Designing a minibinder against CGI121

How should a small protein cover a surface where hydrophobic side chains lie among polar and charged ones? Burying the former can favor binding, but burying the latter without a partner carries a cost. This site on the EKC/KEOPS complex subunit CGI121 from Pocilloporidae poses that problem to a 66-residue binder, which meets it mainly with two helices. All structures and binding outcomes here are computed predictions, not measurements.

Target sequence: MAEEFIVQYSVQSNPSYTTNMALFTDVTNSSELRQLIIQGKIEAALLNASMIIDPFHVAIAGHKALQLFQQGKMKTKTLHSEIVFNLSPSTNINESFKKFGILDSTTSVLVVIVTQENANKKISEISKFINGEQVSITALSTISDQEKIKKIYGISDEELQCSSLQDGVITRVATKDAA

Starting binder: DRESKLAKAFDLIAAFASRWPSFNLDSFLPSFRFRLRKLYPDMPEDEIEAYLAEFREAVRRYARAQ

Predicted complex (target, then binder):
């Protein structure tokens, strides 16, 4: 059940780690979930799914966070908070959480875990806190707010005439530190 | 420095690009060109194209390492 809706990947340079994603809709308790994160009871990134263009968007941010974690160069305290920061084009950590993390009113939540352990078990445990429905990751394409994503990443119409919004987002996530 | 930061960005994208089914190198390169021009408005075109060629080779290298 949960395994059919969990997207998992790893990279050659870090094969013992996986990045894992599960999508939830109709979530009614995001304010409670935010408190559980603050208390350290949920060890995951809980993202505003409307700000995620596709799973590759998260895969890049997760890989970058893992590299920074292993180099001791993270800007934030945890691997999962680093994922939220890496997704954002902003160098302001609080603005990054406001734009890409869940808010009290968030109803579509993407759960992201980077781990060496059994991700299915961890996601199953976290899902018990979530008052909502787990859906296929393919639903993300209908949830993503492409106009807001375009605005937040500053992607022009001229660029979109010869490329995709996905490519523009990936480019900006990867080149954030070069700005 | 700029070259080191761009090399890290290239490696980051290229590590996934060869394996990700929705990634299209032909549509991605124009986006990356726009980004380089925005980040470095005084960079000569031949230098921009050299970076794009380096990125293309990085993608090919990861594809061969399967």
């Amino acid at each position: 059940m949960a395994e059919e809706f969990i997207v998992q990947y790893s990279v050659q340079s870090n094969p013992s780690y996986t990045t894992n994603m599960a999508l939830f809709t109709d979530v009614t308790n995001s304010s409670e979930l935010r408190q559980l994160i603050i208390q350290g009871k949920i060890e995951a990134a809980l993202l505003n799914a409307s700000m995620i263009i596709d799973p590759f968007h998260v895969a890049i941010a997760g890989h970058k966070a893992l590299q920074l974690f292993q180099q001791g160069k993270m800007k934030t305290k945890t691997l999962h908070s680093e994922i939220v920061f890496n997704l954002s084009p902003s160098t302001n950590i609080n603005e990054s959480f406001k734009k890409f993390g869940i808010l009290d009113s968030t109803t579509s939540v993407l759960v992201v875990i980077v781990t060496q352990e059994n991700a299915n078990k961890k996601i199953s445990e976290i899902s018990k806190f979530i008052n909502g429905e787990q859906v296929s990751i393919t639903a993300l394409s209908t949830i993503s707010d492409q106009e807001k994503i375009k605005k937040i990443y500053g992607i022009s119409d001229e660029e979109l005439q010869c490329s995709s919004l996905q490519d523009g987002v990936i480019t900006r996530v990867a080149t954030k530190d070069a700005a | 420095d700029r070259e080191s930061k761009l090399a890290k960005a290239f490696d980051l994208i290229a590590a996934f690009a060869s394996r990700w089914p929705s990634f299209n190198l032909d549509s991605f390169l124009p986006s990356f060109r726009f980004r380089l021009r925005k980040l470095y408005p005084d960079m000569p075109e031949d230098e921009i194209e050299a970076y794009l060629a380096e990125f293309r080779e990085a993608v090919r290298r990861y594809a061969r390492a399967q």

Every mutation is in the binder, and each round is compared with the best design so far.

Round 1. In p.Ala17Leu/p.Trp20Val, the alanine only grazes target Phe56, while the loop tryptophan rests against target Tyr9, Pro55, Phe56 and Ala59. The pair is expected to reduce affinity and is dropped. Leu17 finds no steady partner, and Val20 keeps only Tyr9 and Phe56. Valine offers neither a broad surface nor a polar group, a possible cost, though Leu17 could equally be responsible.

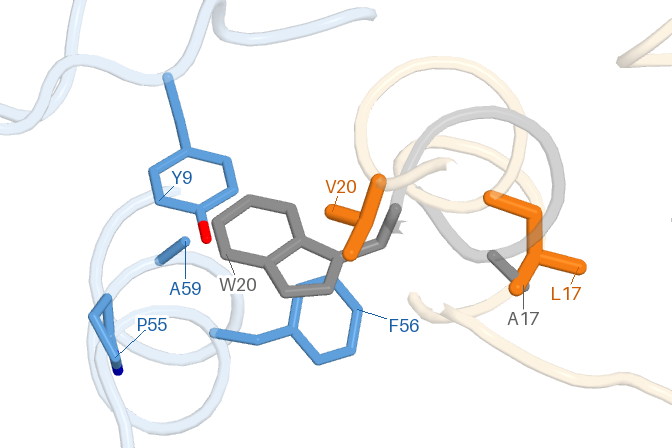
Mutations p.Ala17Leu/p.Trp20Val near target Tyr9, Pro55, Phe56 and Ala59, with old side chains gray, new ones orange and target residues blue. These views use one predicted model apiece and draw its polar contacts as dashes; only those that persist from model to model count as bonds in the text.

Round 2. Next, p.Ser27Arg/p.Arg35Thr/p.Lys38Glu alters helix 2. Ser27 hydrogen-bonds to target Asp167, Arg35 bonds to target Thr175 but crowds the similarly charged Arg172, and Lys38 has no steady partner. Predicted affinity rises, and all three are kept. Arg27 forms a salt bridge with Asp167, Thr35 bonds to target Thr171, and Glu38 pairs with Arg172, despite lying near target Glu159. Better charge matching probably explains the joint gain.

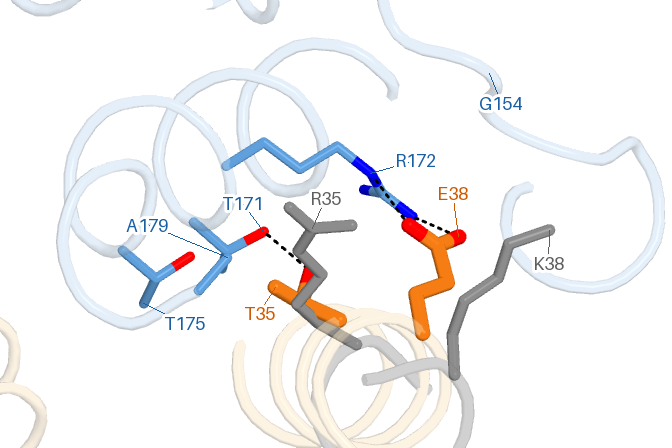
Mutations p.Arg35Thr/p.Lys38Glu near target Thr171, Arg172 and Thr175.

Round 3. Before p.Ala9Ile/p.Leu12Asp/p.Ser22Ala, Ala9 touches target Ala174 and Thr175; Leu12 touches target Ile60, His63, Lys64 and Ala174; and Ser22 bonds to target Gln166. Affinity is expected to hold steady, so nothing is adopted. Ile9 contacts target Thr175 and Ala178, Ala22 loses its partner, and Asp12 hydrogen-bonds to target His63 and Gln67. Polar bonds may compensate for lost packing.

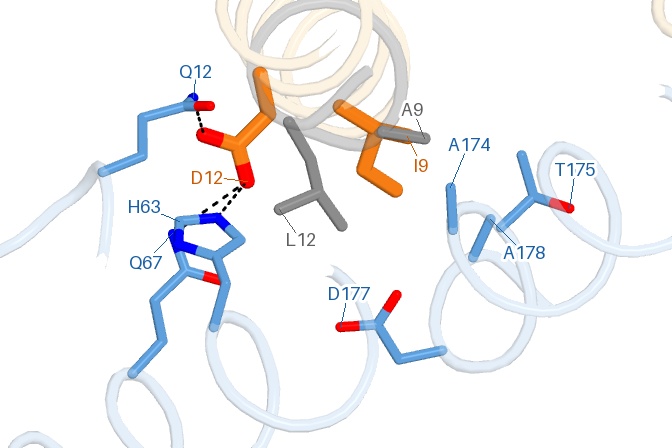
Mutations p.Ala9Ile/p.Leu12Asp near target His63, Gln67, Thr175 and Ala178.

Round 4. With p.Ala9Leu/p.Leu39Trp, two residues grow: Ala9, against target Ala174 and Thr175, and Leu39, against target Ala179. This is expected to reduce affinity sharply and is discarded. Leu9 keeps the same partners, while Trp39 bonds to Thr175 and lies along target Lys176 and Asp177. The added contacts do not explain the loss, though either larger side chain may fit awkwardly.

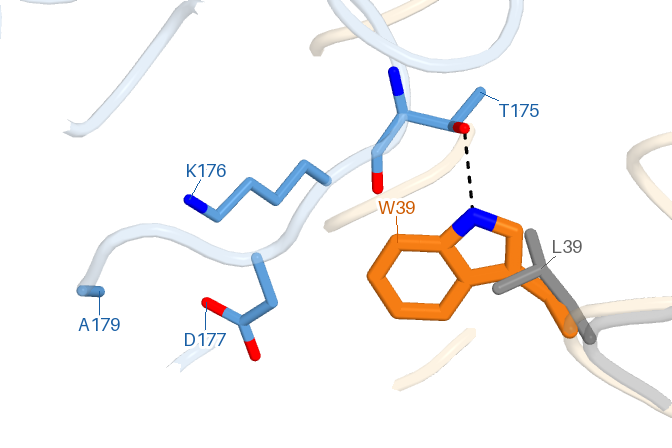
Mutation p.Leu39Trp near target Thr175, Lys176, Asp177 and Ala179.

Round 5. The pair p.Phe34Tyr/p.Leu39His replaces residues touching target Glu158 and Glu159, and target Ala179, respectively. Little change in affinity is predicted, and neither is retained. Tyr34 preserves the ring's contacts, while His39 keeps Ala179 and bonds to target Thr175. Both positions seem to tolerate some polarity.

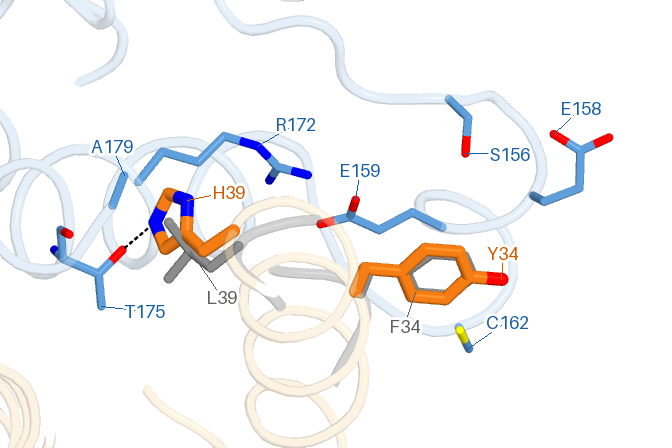
Mutations p.Phe34Tyr/p.Leu39His near target Glu158, Glu159, Thr175 and Ala179.

Round 6. In p.Leu12His/p.Ser31Asn/p.Phe32His, Leu12 starts against target Ile60, His63, Lys64 and Ala174; Ser31 bonds to target Glu159, Ser163 and the Gly168 backbone; and Phe32 covers target Thr171 and Thr175. A large fall in predicted affinity rules the set out. His12 bonds to target His63 and Gln67, Asn31 to target Asp167, and His32 to Thr171. Binder Arg27 also loses its hold on target Ser163 and Ser164, so larger Asn31 may disturb this stretch, although no mutation is isolated.

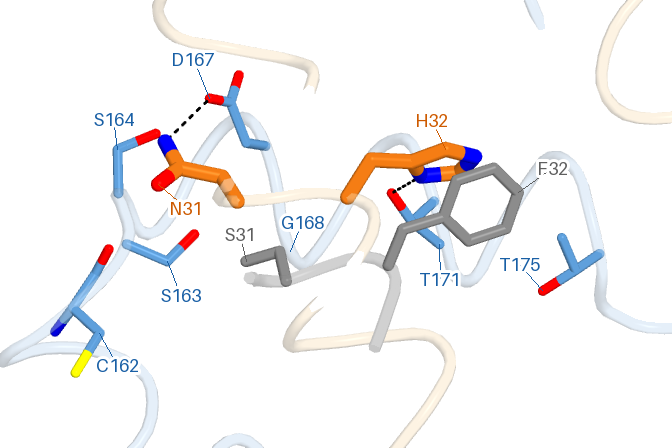
Mutations p.Ser31Asn/p.Phe32His near target Ser163, Asp167, Gly168 and Thr171.

Round 7. The mutations p.Leu12Phe/p.Ser31Ala replace the same leucine, beside target Ile60 and His63, and the same hydrogen-bonding serine. They are expected to leave affinity about level and are set aside. Phe12 keeps Ile60 and His63, while Ala31 touches only target Asp167. The serine's bonds may barely repay the cost of shedding water.

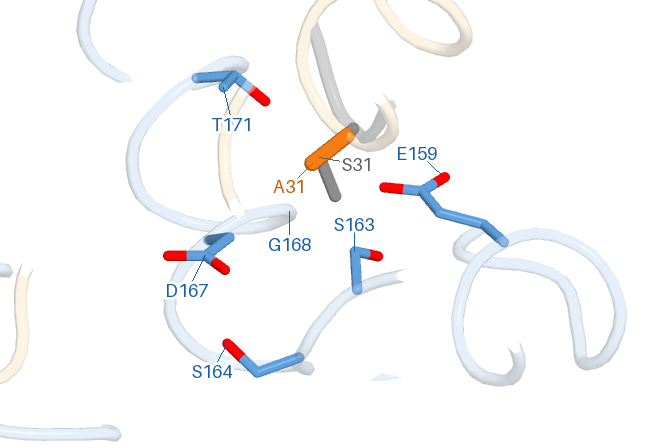
Mutation p.Ser31Ala near target Glu159, Ser163, Asp167 and Gly168.

Round 8. Here p.Lys5Arg/p.Trp20Glu/p.Ser31Ala combines that serine mutation with changes to Lys5, against target Ala178, and Trp20, now against target Phe56, Gln166 and Ile170. Modelled affinity stays similar, and none is carried forward. Arg5 bonds to the target backbone from Asp177 to Ala179, Glu20 bonds to target Tyr9 and touches Phe56, and Ala31 retains target Asp167. Position 20 apparently can do without a large ring.

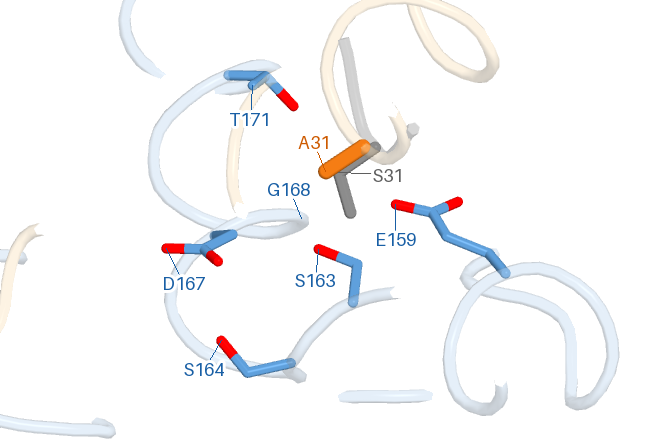
Mutation p.Ser31Ala beside target Glu159, Ser163 and Asp167.

Round 9. Ahead of p.Arg19Tyr/p.Phe32Leu, Arg19 only brushes target Gln8, Tyr9, Ser10 and Phe56, while Phe32 lies on target Thr171 and Thr175. The pair is expected to enhance affinity and joins the best design so far. Tyr19 has no steady partner and Leu32 scarcely reaches Thr171, though binder Ser31 gains a backbone bond to target Ser163. These contacts offer little explanation for the gain.

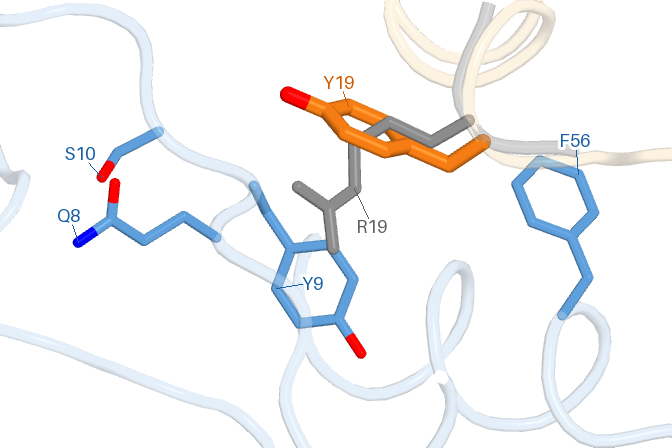
Mutation p.Arg19Tyr near target Gln8, Tyr9, Ser10 and Phe56.

Round 10. With p.Ile13Trp/p.Arg27Phe, rings replace Ile13, against target Ala174, and Arg27, paired with target Asp167. Much weaker binding is predicted, so both are dropped. Trp13 reaches target Ile60, Ile170, Val173 and Ala174, but Phe27 keeps only a backbone bond to target Ser163. The lost salt bridge, crowding by tryptophan, or both could be responsible.

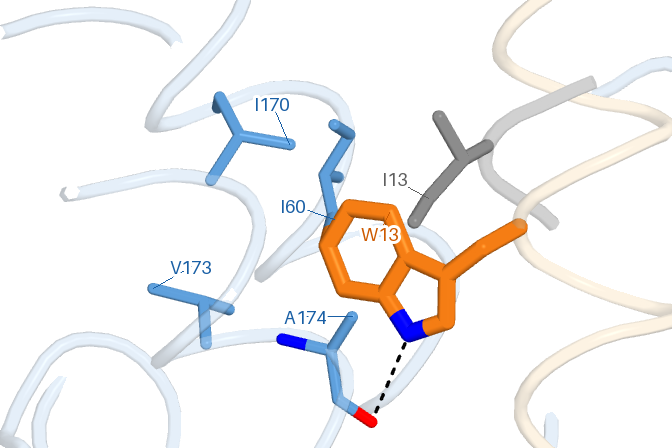
Mutation p.Ile13Trp near target Ile60, Ile170, Val173 and Ala174.

Round 11. In p.Leu12Arg/p.Ser31Ala/p.Phe34Leu, the outgoing residues touch target Ile60, His63 and Lys64; target Glu159, Ser163, Asp167 and Gly168; and target Glu158 and Glu159, respectively. The trio is expected to reduce affinity greatly and is rejected. Arg12 bonds to target Gln67 but brings positive charge beside Lys64. Repulsion is a plausible cause, since Ala31, again touching only Asp167, was tolerated earlier and Leu34 keeps its partners.

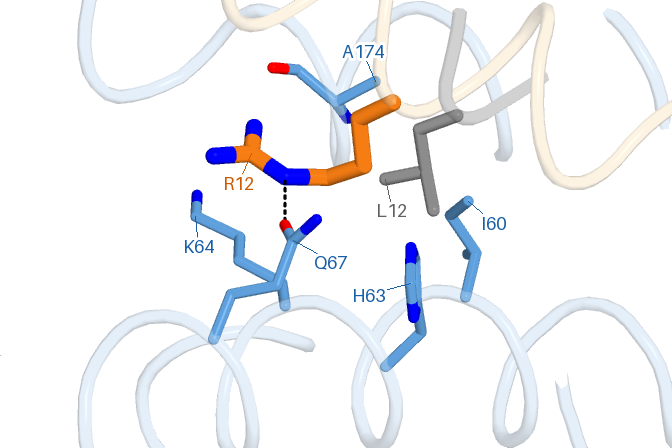
Mutation p.Leu12Arg near target Ile60, His63, Lys64 and Gln67.

Round 12. Two aromatics change in p.Phe16Glu/p.Trp20Glu: Phe16, against target Phe56, Ile60 and His63, and Trp20, against target Phe56, Gln166 and Ile170. Predicted affinity improves, and both are adopted. Glu16 keeps those three partners and hydrogen-bonds to His63 and the target's Gln12 backbone, while Glu20 touches only Phe56. Glutamate can pack with its carbon stem and bond with its tip. Round 8 hints that Glu16 matters more, but it is never tested alone.

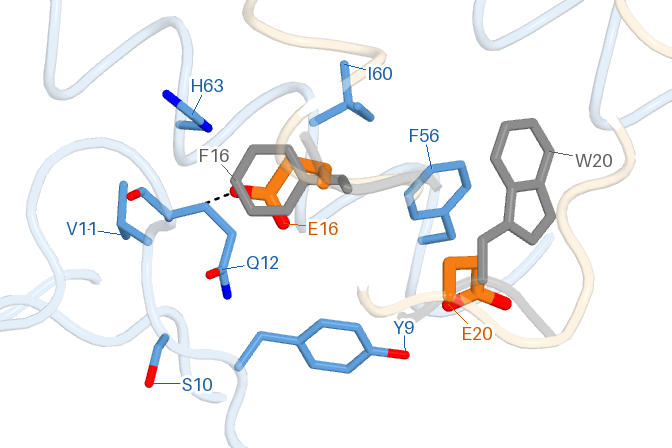
Mutations p.Phe16Glu/p.Trp20Glu near target Gln12, Phe56, Ile60 and His63.

Round 13. Before p.Lys5Arg/p.Tyr19Arg, Lys5 touches target Ala178 and Tyr19 now touches target Gln12. No appreciable shift in affinity is expected, and neither is kept. Arg5 bonds to the target backbone at Asp177 and Ala178, and Arg19 at Ser10. Such peripheral bonds may add little. Since restoring Arg19 seems harmless, Leu32 may have driven round 9.

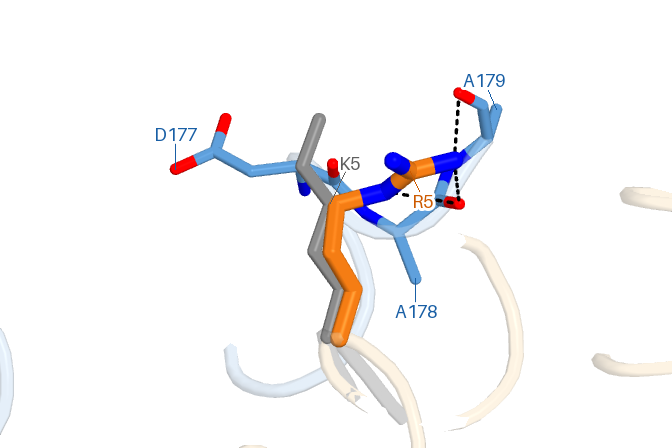
Mutation p.Lys5Arg near target Asp177, Ala178 and Ala179.

Round 14. The pair p.Pro30Ala/p.Ser31Ala replaces the proline on target Cys162 and the serine bonded to target Glu159, Ser163 and Gly168. Computed affinity is essentially unchanged, so the best design so far stands. Ala30 still touches Cys162 and Ala31 touches target Asp167, suggesting that small side chains suffice.

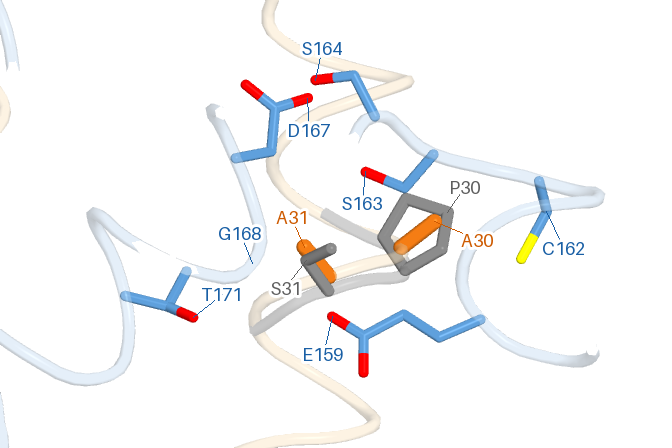
Mutations p.Pro30Ala/p.Ser31Ala near target Cys162, Ser163 and Asp167.

Round 15. In p.Asp1Gly/p.Ser31Ala, the same serine mutation accompanies replacement of a terminal residue with no steady target contact. Affinity is again expected to stay level, and both are left out. Gly1 also lacks a partner and Ala31 keeps only target Asp167, the clearest indication that the serine's hydroxyl is dispensable.

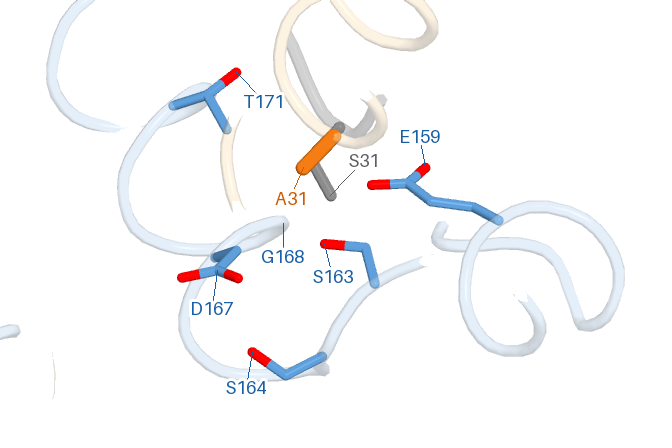
Mutation p.Ser31Ala near target Glu159, Asp167 and Gly168.

Round 16. With p.Leu6Phe/p.Leu12Ile, the leucines replaced touch target Ala178, and target Ile60, His63 and Lys64, respectively. The prediction is for comparable affinity, and neither is adopted. Phe6 adds target Thr175 and Ile12 adds target Gln67, apparently without improving the overall fit.

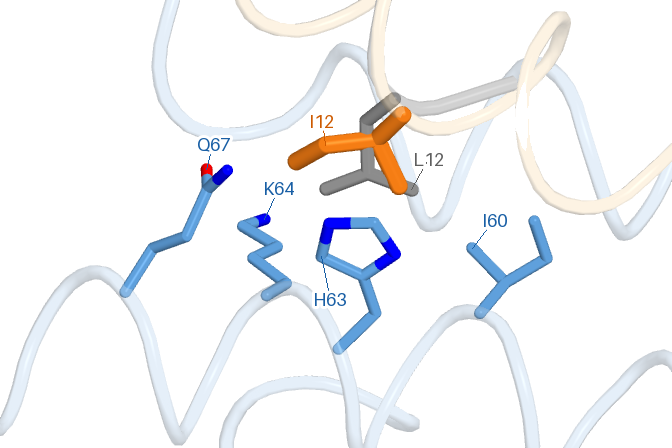
Mutation p.Leu12Ile near target Ile60, His63, Lys64 and Gln67.

The best design overall comes from round 12 and carries p.Phe16Glu/p.Arg19Tyr/p.Trp20Glu/p.Ser27Arg/p.Phe32Leu/p.Arg35Thr/p.Lys38Glu. Its interface is modelled with confidence, and it is expected to bind far better than the start.

Final binder: DRESKLAKAFDLIAAEASYEPSFNLDRFLPSLRFTLRELYPDMPEDEIEAYLAEFREAVRRYARAQ

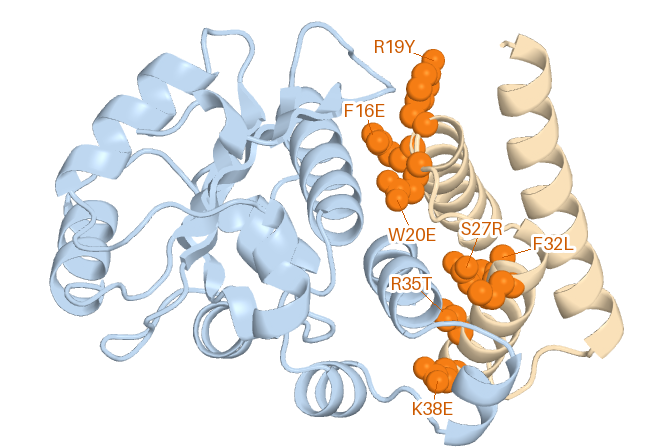
The whole final complex, with the target pale blue, the binder pale orange and side chains that differ from the start as orange spheres.

The predictions favor a binder that matches this target's charges around a modest hydrophobic center, though most evidence comes from combined mutations. On helix 2, that means positive Arg27 at target Asp167, negative Glu38 at target Arg172, and neutral Thr35 and Leu32 at target Thr171. Position 31 suits a small serine or alanine. On helix 1, Glu16 supplies both packing and hydrogen bonds at target His63 and Gln12, with Glu20 nearby in the loop. Binder Ala9, Ile13 and Phe28 cover target Ile170, Thr171, Ala174 and Thr175, while position 12 accepts hydrophobic or acidic side chains.

The predictions argue against positive charge beside target Lys64 or Arg172, and for caution with tryptophan at binder positions 13 and 39 or with losing the salt bridge to target Asp167.